# A minibinder against the strands and C-terminal loop of a DUF2442 protein

The binder covered a patch of β-strands and adjoining loops on a bacterial DUF2442 domain-containing protein. Arginines and histidines lined the strands, while the C-terminal loop presented hydrophobic side chains. Two helices of the 81-residue binder lay across this surface.

Target sequence: MIAQLNEAAVLHIRFDGRSFDIPLADLDVGHLSSNEEVKRALAGYLNVPEVKFRDYTVDRHERGNLTVRPEAVFG

Starting binder sequence: SKIIATKEQVEILKEIVKILNIRAEERLEIMEDLVKEYYENKGDEELVEILKEEFEKADLEFRIYYAIKDDLAFIVKENEQ

Predicted starting complex, target first:
Amino acid sequence: MIAQLNEAAVLHIRFDGRSFDIPLADLDVGHLSSNEEVKRALAGYLNVPEVKFRDYTVDRHERGNLTVRPEAVFG
Amino acid sequence: SKIIATKEQVEILKEIVKILNIRAEERLEIMEDLVKEYYENKGDEELVEILKEEFEKADLEFRIYYAIKDDLAFIVKENEQ
């Protein structure tokens, strides 16, 4: 059941005040991809430098979706 | 376990999913703003502790809204086959 939903899984990102849902298949990443692999693929897809996402982390949701968002830099 | 929903119930669920998406998105905006404020005020230790607490709250709320939204979206998808 859950495995079928992974085929439709998306990455959600807010970037420059805009939000995007990008199919993981379009990024060629999955739930086993590292944070660095995800952020690199995302940067390539958005045509921005990888350094833009240096202080971002990847939230991995239970049903296979990802969210890339600012990392907790406090403390 | 599969939840069976009528067509009318599915449409209501879709609206609730939209609301939860908005709330989750608002929490991401809050987290972005708090990180900006942190970098603007790094030397103010008292403020930084407040920002950290607000960030942790927004992070938890985001995770909750997102999880509930995903569960409801799954029910919608199952009933639209």

All structures and outcomes were computed rather than measured, with the effect of each change inferred from how a model rated the predicted interface. Each candidate was made from the best design so far, the incumbent, and compared with it.

## The first helix

The first candidate carried aspartate in place of Glu25 and glutamine in place of Val35. Glu25 had hydrogen-bonded to target His12 and Ser19 and formed a salt bridge with target Arg14, while Val35 had rested on target Val73. The candidate ranked higher and became the incumbent. Asp25 kept the hydrogen bonds without the salt bridge, and Gln35 added hydrogen bonds to the backbone of target Asp55 and Glu71. These may have anchored the loops, although the substitutions were not separated.

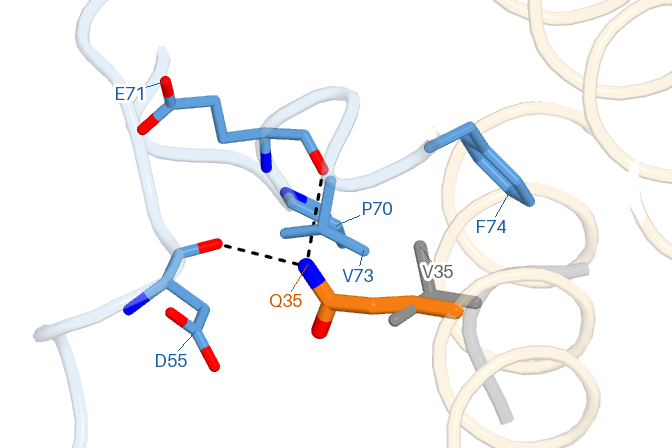
Glutamine (orange) in place of Val35 (gray), with target Asp55, Glu71 and Val73 in blue. Only one of the repeated predictions is pictured each time, with dashes for its possible hydrogen bonds; the text follows the consensus of the predictions, so the two can differ.

Lysine was tried in place of Tyr39, which had hydrogen-bonded to target Asp55 and touched target Val73. Computed binding held level. Lys39 formed a salt bridge with that aspartate, perhaps offsetting the loss of the ring.

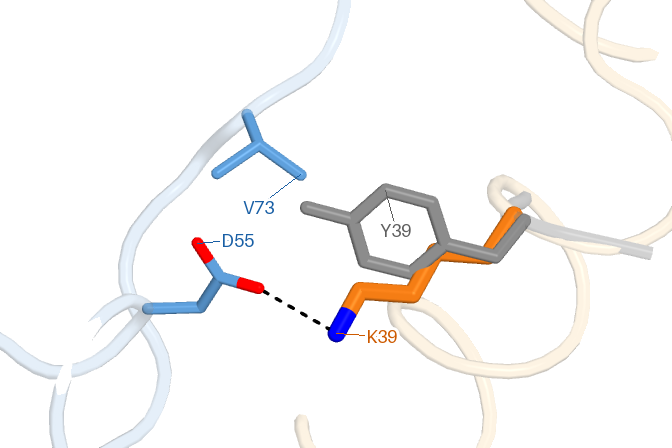
Lysine in place of Tyr39, near target Asp55 and Val73.

Glycine in place of Glu32 removed a side chain that had paired with target Arg14 and lain against target Pro70. Computed binding went up, and the substitution was kept. Gly32 only grazed the proline, while binder Asp25 settled against the arginine. The glutamate may have crowded this spot at a cost its salt bridge did not repay.

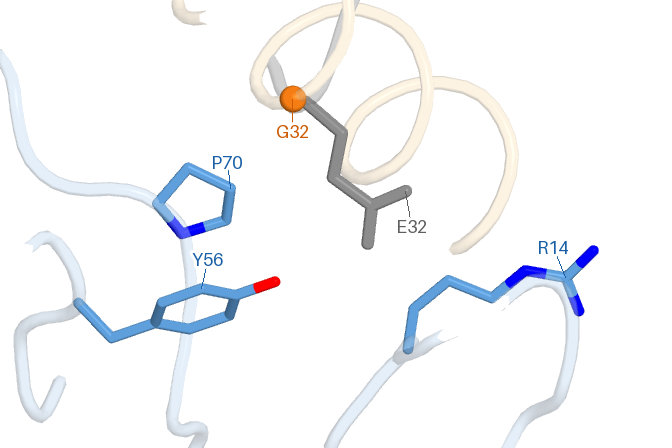
Glycine in place of Glu32, near target Arg14, Tyr56 and Pro70.

## The target's loops and neighbouring strands

One candidate combined tryptophan in place of Tyr38 with asparagine in place of Phe55. Tyr38 had covered target Val73 and Phe74, and Phe55 had covered target Glu71, Ala72 and Phe74. The pair underperformed in silico. Trp38 retained its partners, but Asn55 reached only the phenylalanine, and nearby packing on target Pro70 and Val73 loosened. Either a small polar residue or a bulkier ring could have disturbed the fit around this loop.

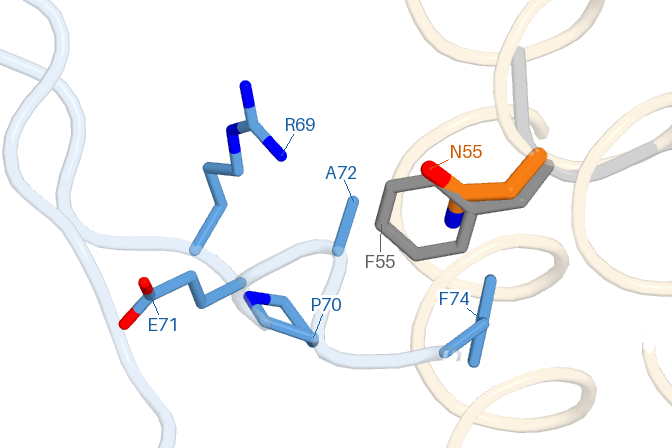
Asparagine in place of Phe55, near target Glu71, Ala72 and Phe74.

Histidine went in place of the binder's Phe74, which had leaned on target Arg63. The change was predicted to be tolerated. His74 lay against the same arginine, which gained a salt bridge to binder Asp70, suggesting that either flat ring could serve.

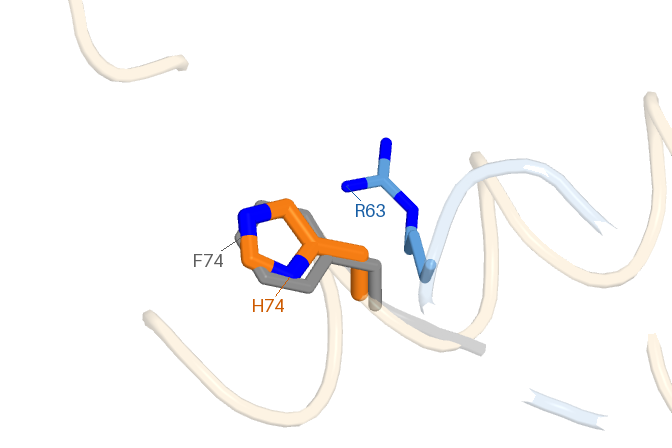
Histidine in place of binder Phe74, beside target Arg63.

Isoleucine in place of Gln35 was paired with threonine in place of Tyr66. The glutamine had bonded to the target backbone, and the tyrosine had contacted target His61 and Asn65. Computed binding went down sharply. Ile35 met target Pro70 and Glu71 without hydrogen bonds, Thr66 touched only the histidine, and binder Tyr39 lost target Asp55. Lost polar anchoring and reduced coverage of the strands may both have contributed.

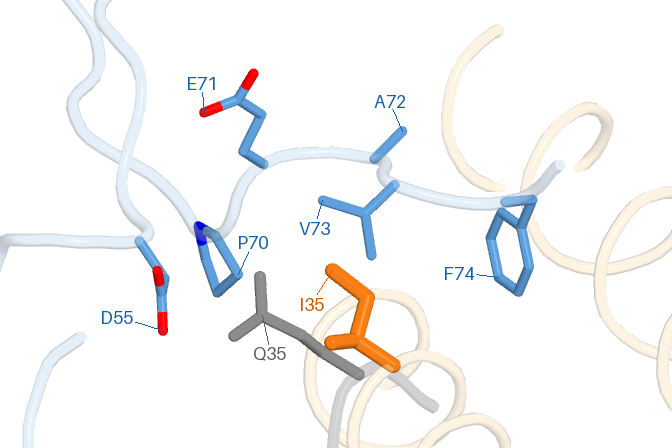
Isoleucine in place of Gln35, near target Asp55, Pro70 and Glu71.

Next came tyrosine in place of Phe55, on the target's C-terminal loop, and arginine in place of Tyr66, on target His61 and Asn65. This candidate ranked lower. Tyr55 added hydrogen bonds to target Arg69 and the loop backbone, and Arg66 bonded to target His61 and Thr67, but packing was lost elsewhere. The new bonds may not have repaid the cost of stripping water from these polar groups.

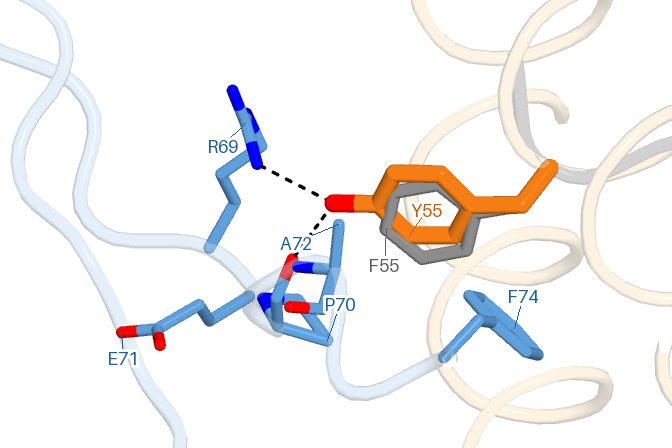
Tyrosine in place of Phe55, near target Arg69, Pro70 and Ala72.

## The histidines on the strands

Glycine was tested in place of Asp25, the partner of target His12, Ser19 and Arg14. The predicted effect was negative. Gly25 made no hydrogen bonds and scarcely reached the target, so the aspartate's bonds probably mattered, though glycine may also have loosened the helix.

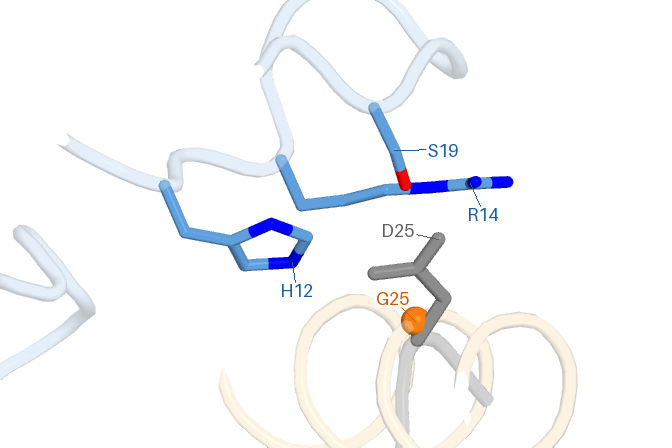
Glycine in place of Asp25, near target His12, Arg14 and Ser19.

With glutamine in place of Tyr66, which had lain over target His61 and Asn65, the ranking hardly moved. Gln66 both touched and hydrogen-bonded to the histidine, implying that a ring was not essential here.

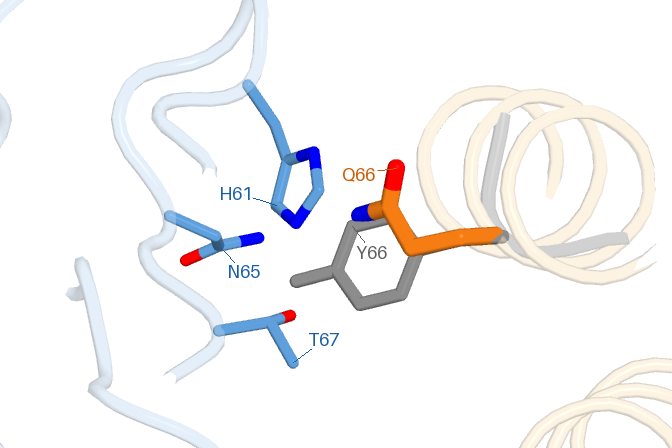
Glutamine in place of Tyr66, near target His61, Asn65 and Thr67.

## Around target Arg63 and Asp55

Histidine in place of binder Phe74, on target Arg63, returned alongside glycine in place of Lys77, which had brushed target Ala8. The predicted effect was neutral. His74 hydrogen-bonded to the arginine and Gly77 had no stable contact, so the lysine had apparently contributed little.

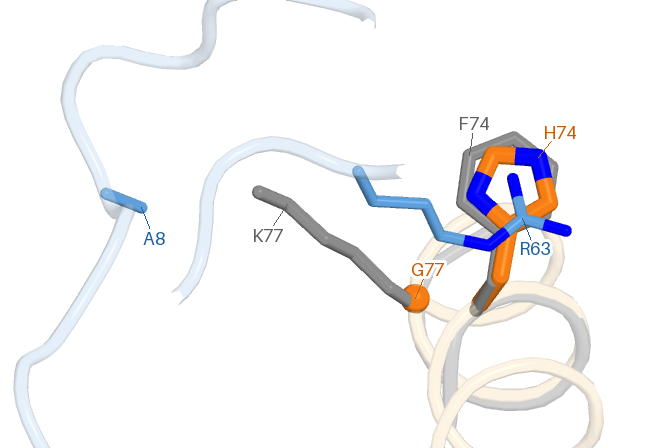
Histidine in place of binder Phe74 and glycine in place of Lys77, with target Ala8 and Arg63.

Tyrosine in place of Asp71 removed a salt bridge to target Arg63. Computed binding was essentially unchanged. Tyr71 made only glancing contact, but binder Asp70 took up a salt bridge with the arginine and plausibly compensated.

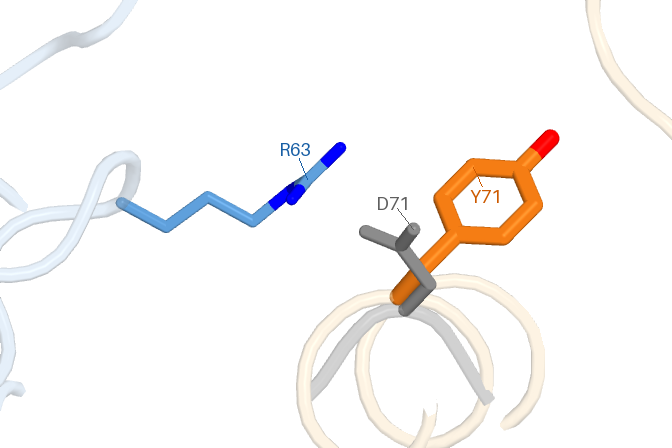
Tyrosine in place of Asp71, beside target Arg63.

Lysine in place of Tyr39, the neighbour of target Asp55 and Val73, was tried again, now with Gly32 in the binder. It ranked level with the incumbent. Lys39 lay against the aspartate and paired with its charge, seemingly an even trade.

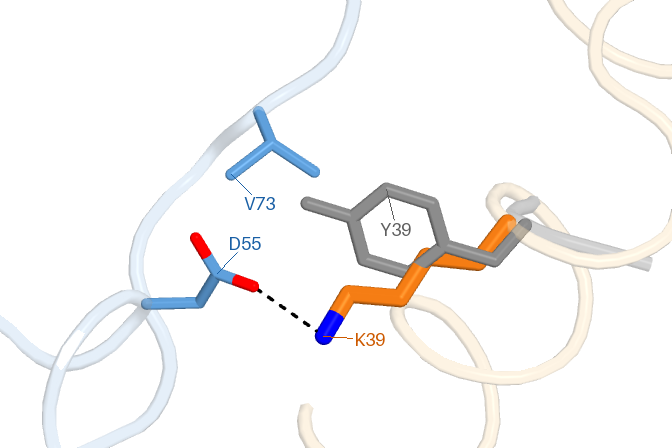
Lysine in place of Tyr39, with target Asp55 and Val73.

Another candidate joined lysine in place of Tyr39 to methionine in place of Leu51, which had touched target Phe74. The combination was predicted to be tolerated. Lys39 again bridged to target Asp55, and Met51 preserved the phenylalanine contact, as might be expected of a similarly sized hydrophobic residue.

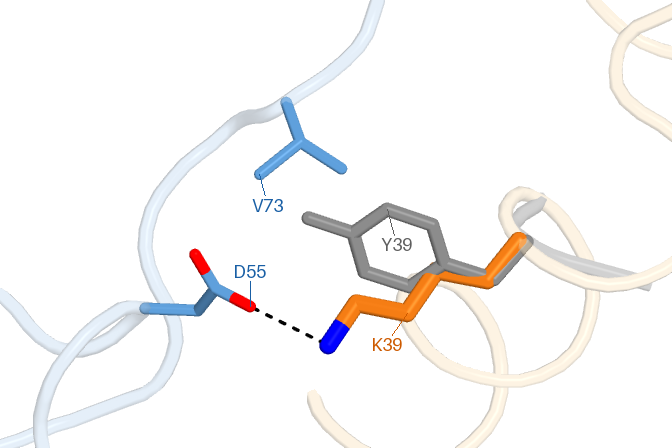
Lysine in place of Tyr39, beside target Asp55 and Val73.

## Along the target's C-terminal loop

Isoleucine in place of Gly32 accompanied tyrosine in place of Gln35. The glycine had skimmed target Pro70, and the glutamine had held the backbone of target Asp55 and Glu71. Computed binding went down. Ile32 pressed on target Arg14 and Pro70, and Tyr35 hydrogen-bonded to target Asp55, but the backbone bonds were gone. Their loss or the added bulk could have been responsible.

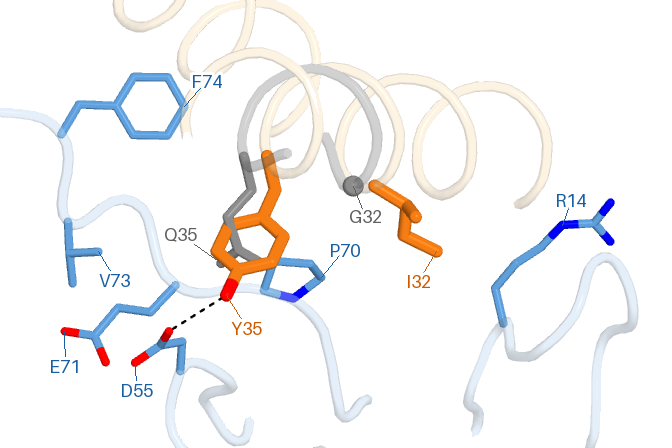
Tyrosine in place of Gln35 and isoleucine in place of Gly32, near target Arg14, Asp55 and Pro70.

Methionine in place of Lys52, which had rested on target Phe74, was combined with tyrosine in place of Asp71, the partner of target Arg63. The ranking stayed about the same. Met52 kept the ring contact and binder Asp70 again paired with the arginine, so both roles appeared to be covered.

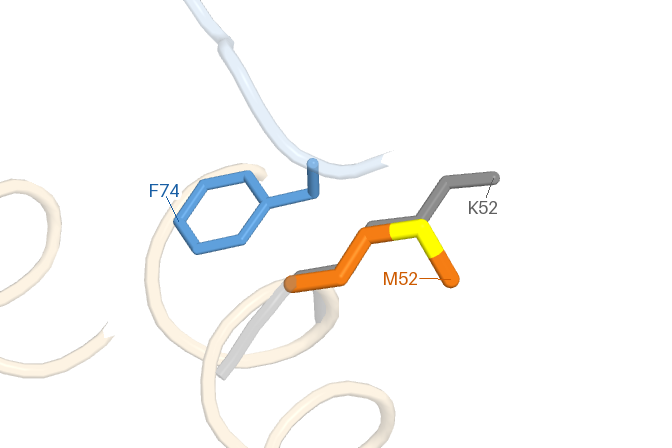
Methionine in place of Lys52, beside target Phe74.

Isoleucine in place of Gln35 was then tested alone, exchanging the residue that had bonded to the target backbone and touched target Val73. It was predicted to be damaging. Ile35 contacted target Phe74 but could form no side-chain hydrogen bonds, supporting a role for the glutamine's amide. The drop was smaller than when Thr66 accompanied it, suggesting that the threonine had carried its own cost.

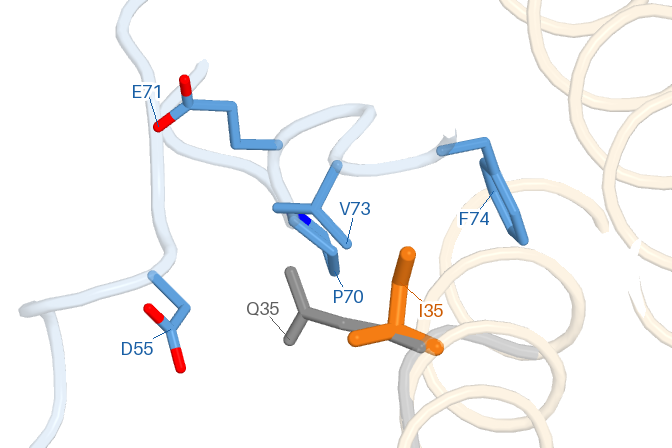
Isoleucine in place of Gln35, near target Asp55, Glu71 and Phe74.

## Around the target's arginines

Glutamate in place of binder Asp59 came with histidine in place of binder Phe74. The aspartate had paired with target Arg69 while near the target's own Asp59, and the phenylalanine had met target Arg63. Computed binding stayed level. Glu59 kept the salt bridge and escaped the like charge, and His74 kept the arginine contact. The repulsion had perhaps been minor.

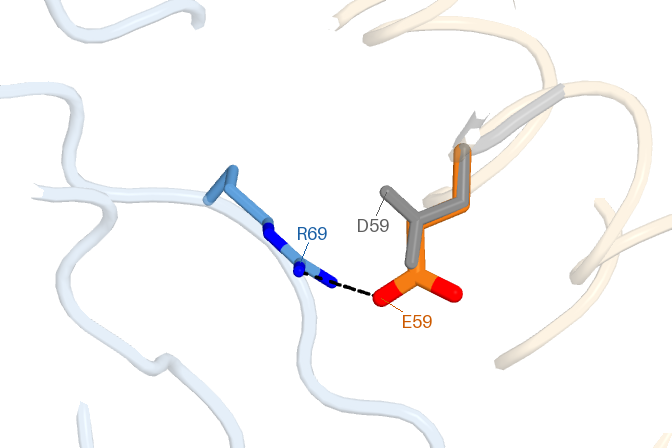
Glutamate in place of binder Asp59, beside target Arg69.

Isoleucine was put in place of both Lys52 and binder Phe74, which had touched target Phe74 and Arg63, respectively. The candidate underperformed in silico. Both isoleucines kept those partners, so the contacts did not explain the result.

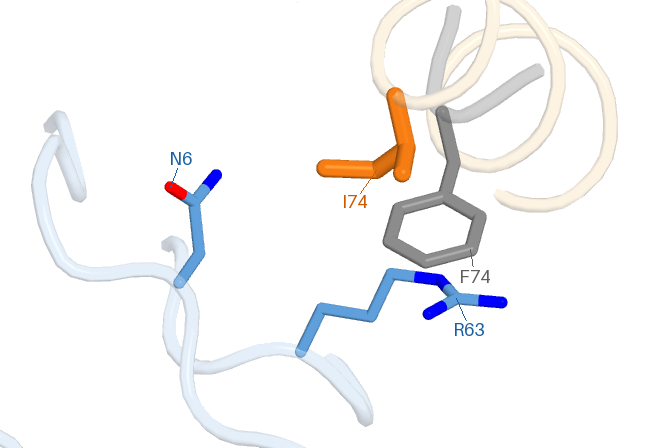
Isoleucine in place of binder Phe74, near target Asn6 and Arg63.

Aspartate in place of Glu29 was paired with alanine in place of Lys69. Glu29 had formed a salt bridge with target Arg14, whereas Lys69 had made no lasting contact. The pair was predicted to be advantageous and was kept. Asp29 retained the salt bridge, and Ala69 lightly touched target Gln4. Binder Lys14 and Val17 now met target Leu5, and binder Lys18 met target Ile2, although binder Asp70 lost its hydrogen bond to target Asn65. The target's N-terminal segment may have found room to settle against the binder, but neither substitution was tested alone.

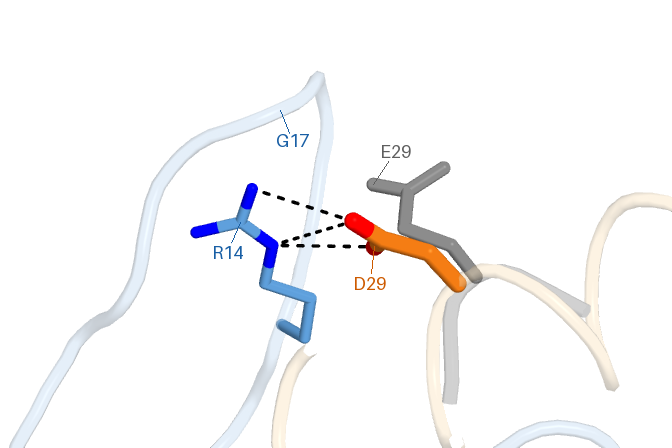
Aspartate in place of Glu29, near target Arg14 and Gly17.

## The whole interface

The best design carried Asp25, Asp29, Gly32, Gln35 and Ala69. It ranked far higher than the starting binder, and its interface was predicted with confidence.

Final binder sequence: SKIIATKEQVEILKEIVKILNIRADERLDIMGDLQKEYYENKGDEELVEILKEEFEKADLEFRIYYAIADDLAFIVKENEQ

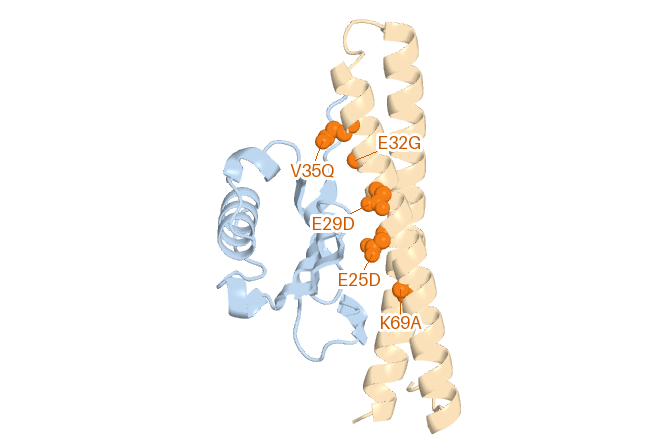
The final complex, with the target pale blue, the binder pale orange and side chains that differ from the start as orange spheres.

The predictions favored a binder with glutamine at position 35 to bond to the target's loop backbone, aspartate at 25 to engage target His12 and Ser19, and glycine rather than glutamate at 32. The best design also held the target's C-terminal loop with Tyr38, Leu51 and Phe55, and set acids against target Arg14, Arg63 and Arg69. Aspartate at 29 and alanine at 69 were favored as a pair, accompanied by contact with the target's N-terminus. Binder positions 39, 51, 52, 59, 66 and 74 accepted certain alternatives that preserved their main contacts, and position 71 could lose its charge with Asp70 nearby.

The predictions disfavored isoleucine at 35 and glycine at 25. On the weaker evidence of paired substitutions, they also argued against replacing Phe55 with more polar residues, adding bulk at 32 and 35, placing threonine or arginine at 66, and using isoleucine at both 52 and 74.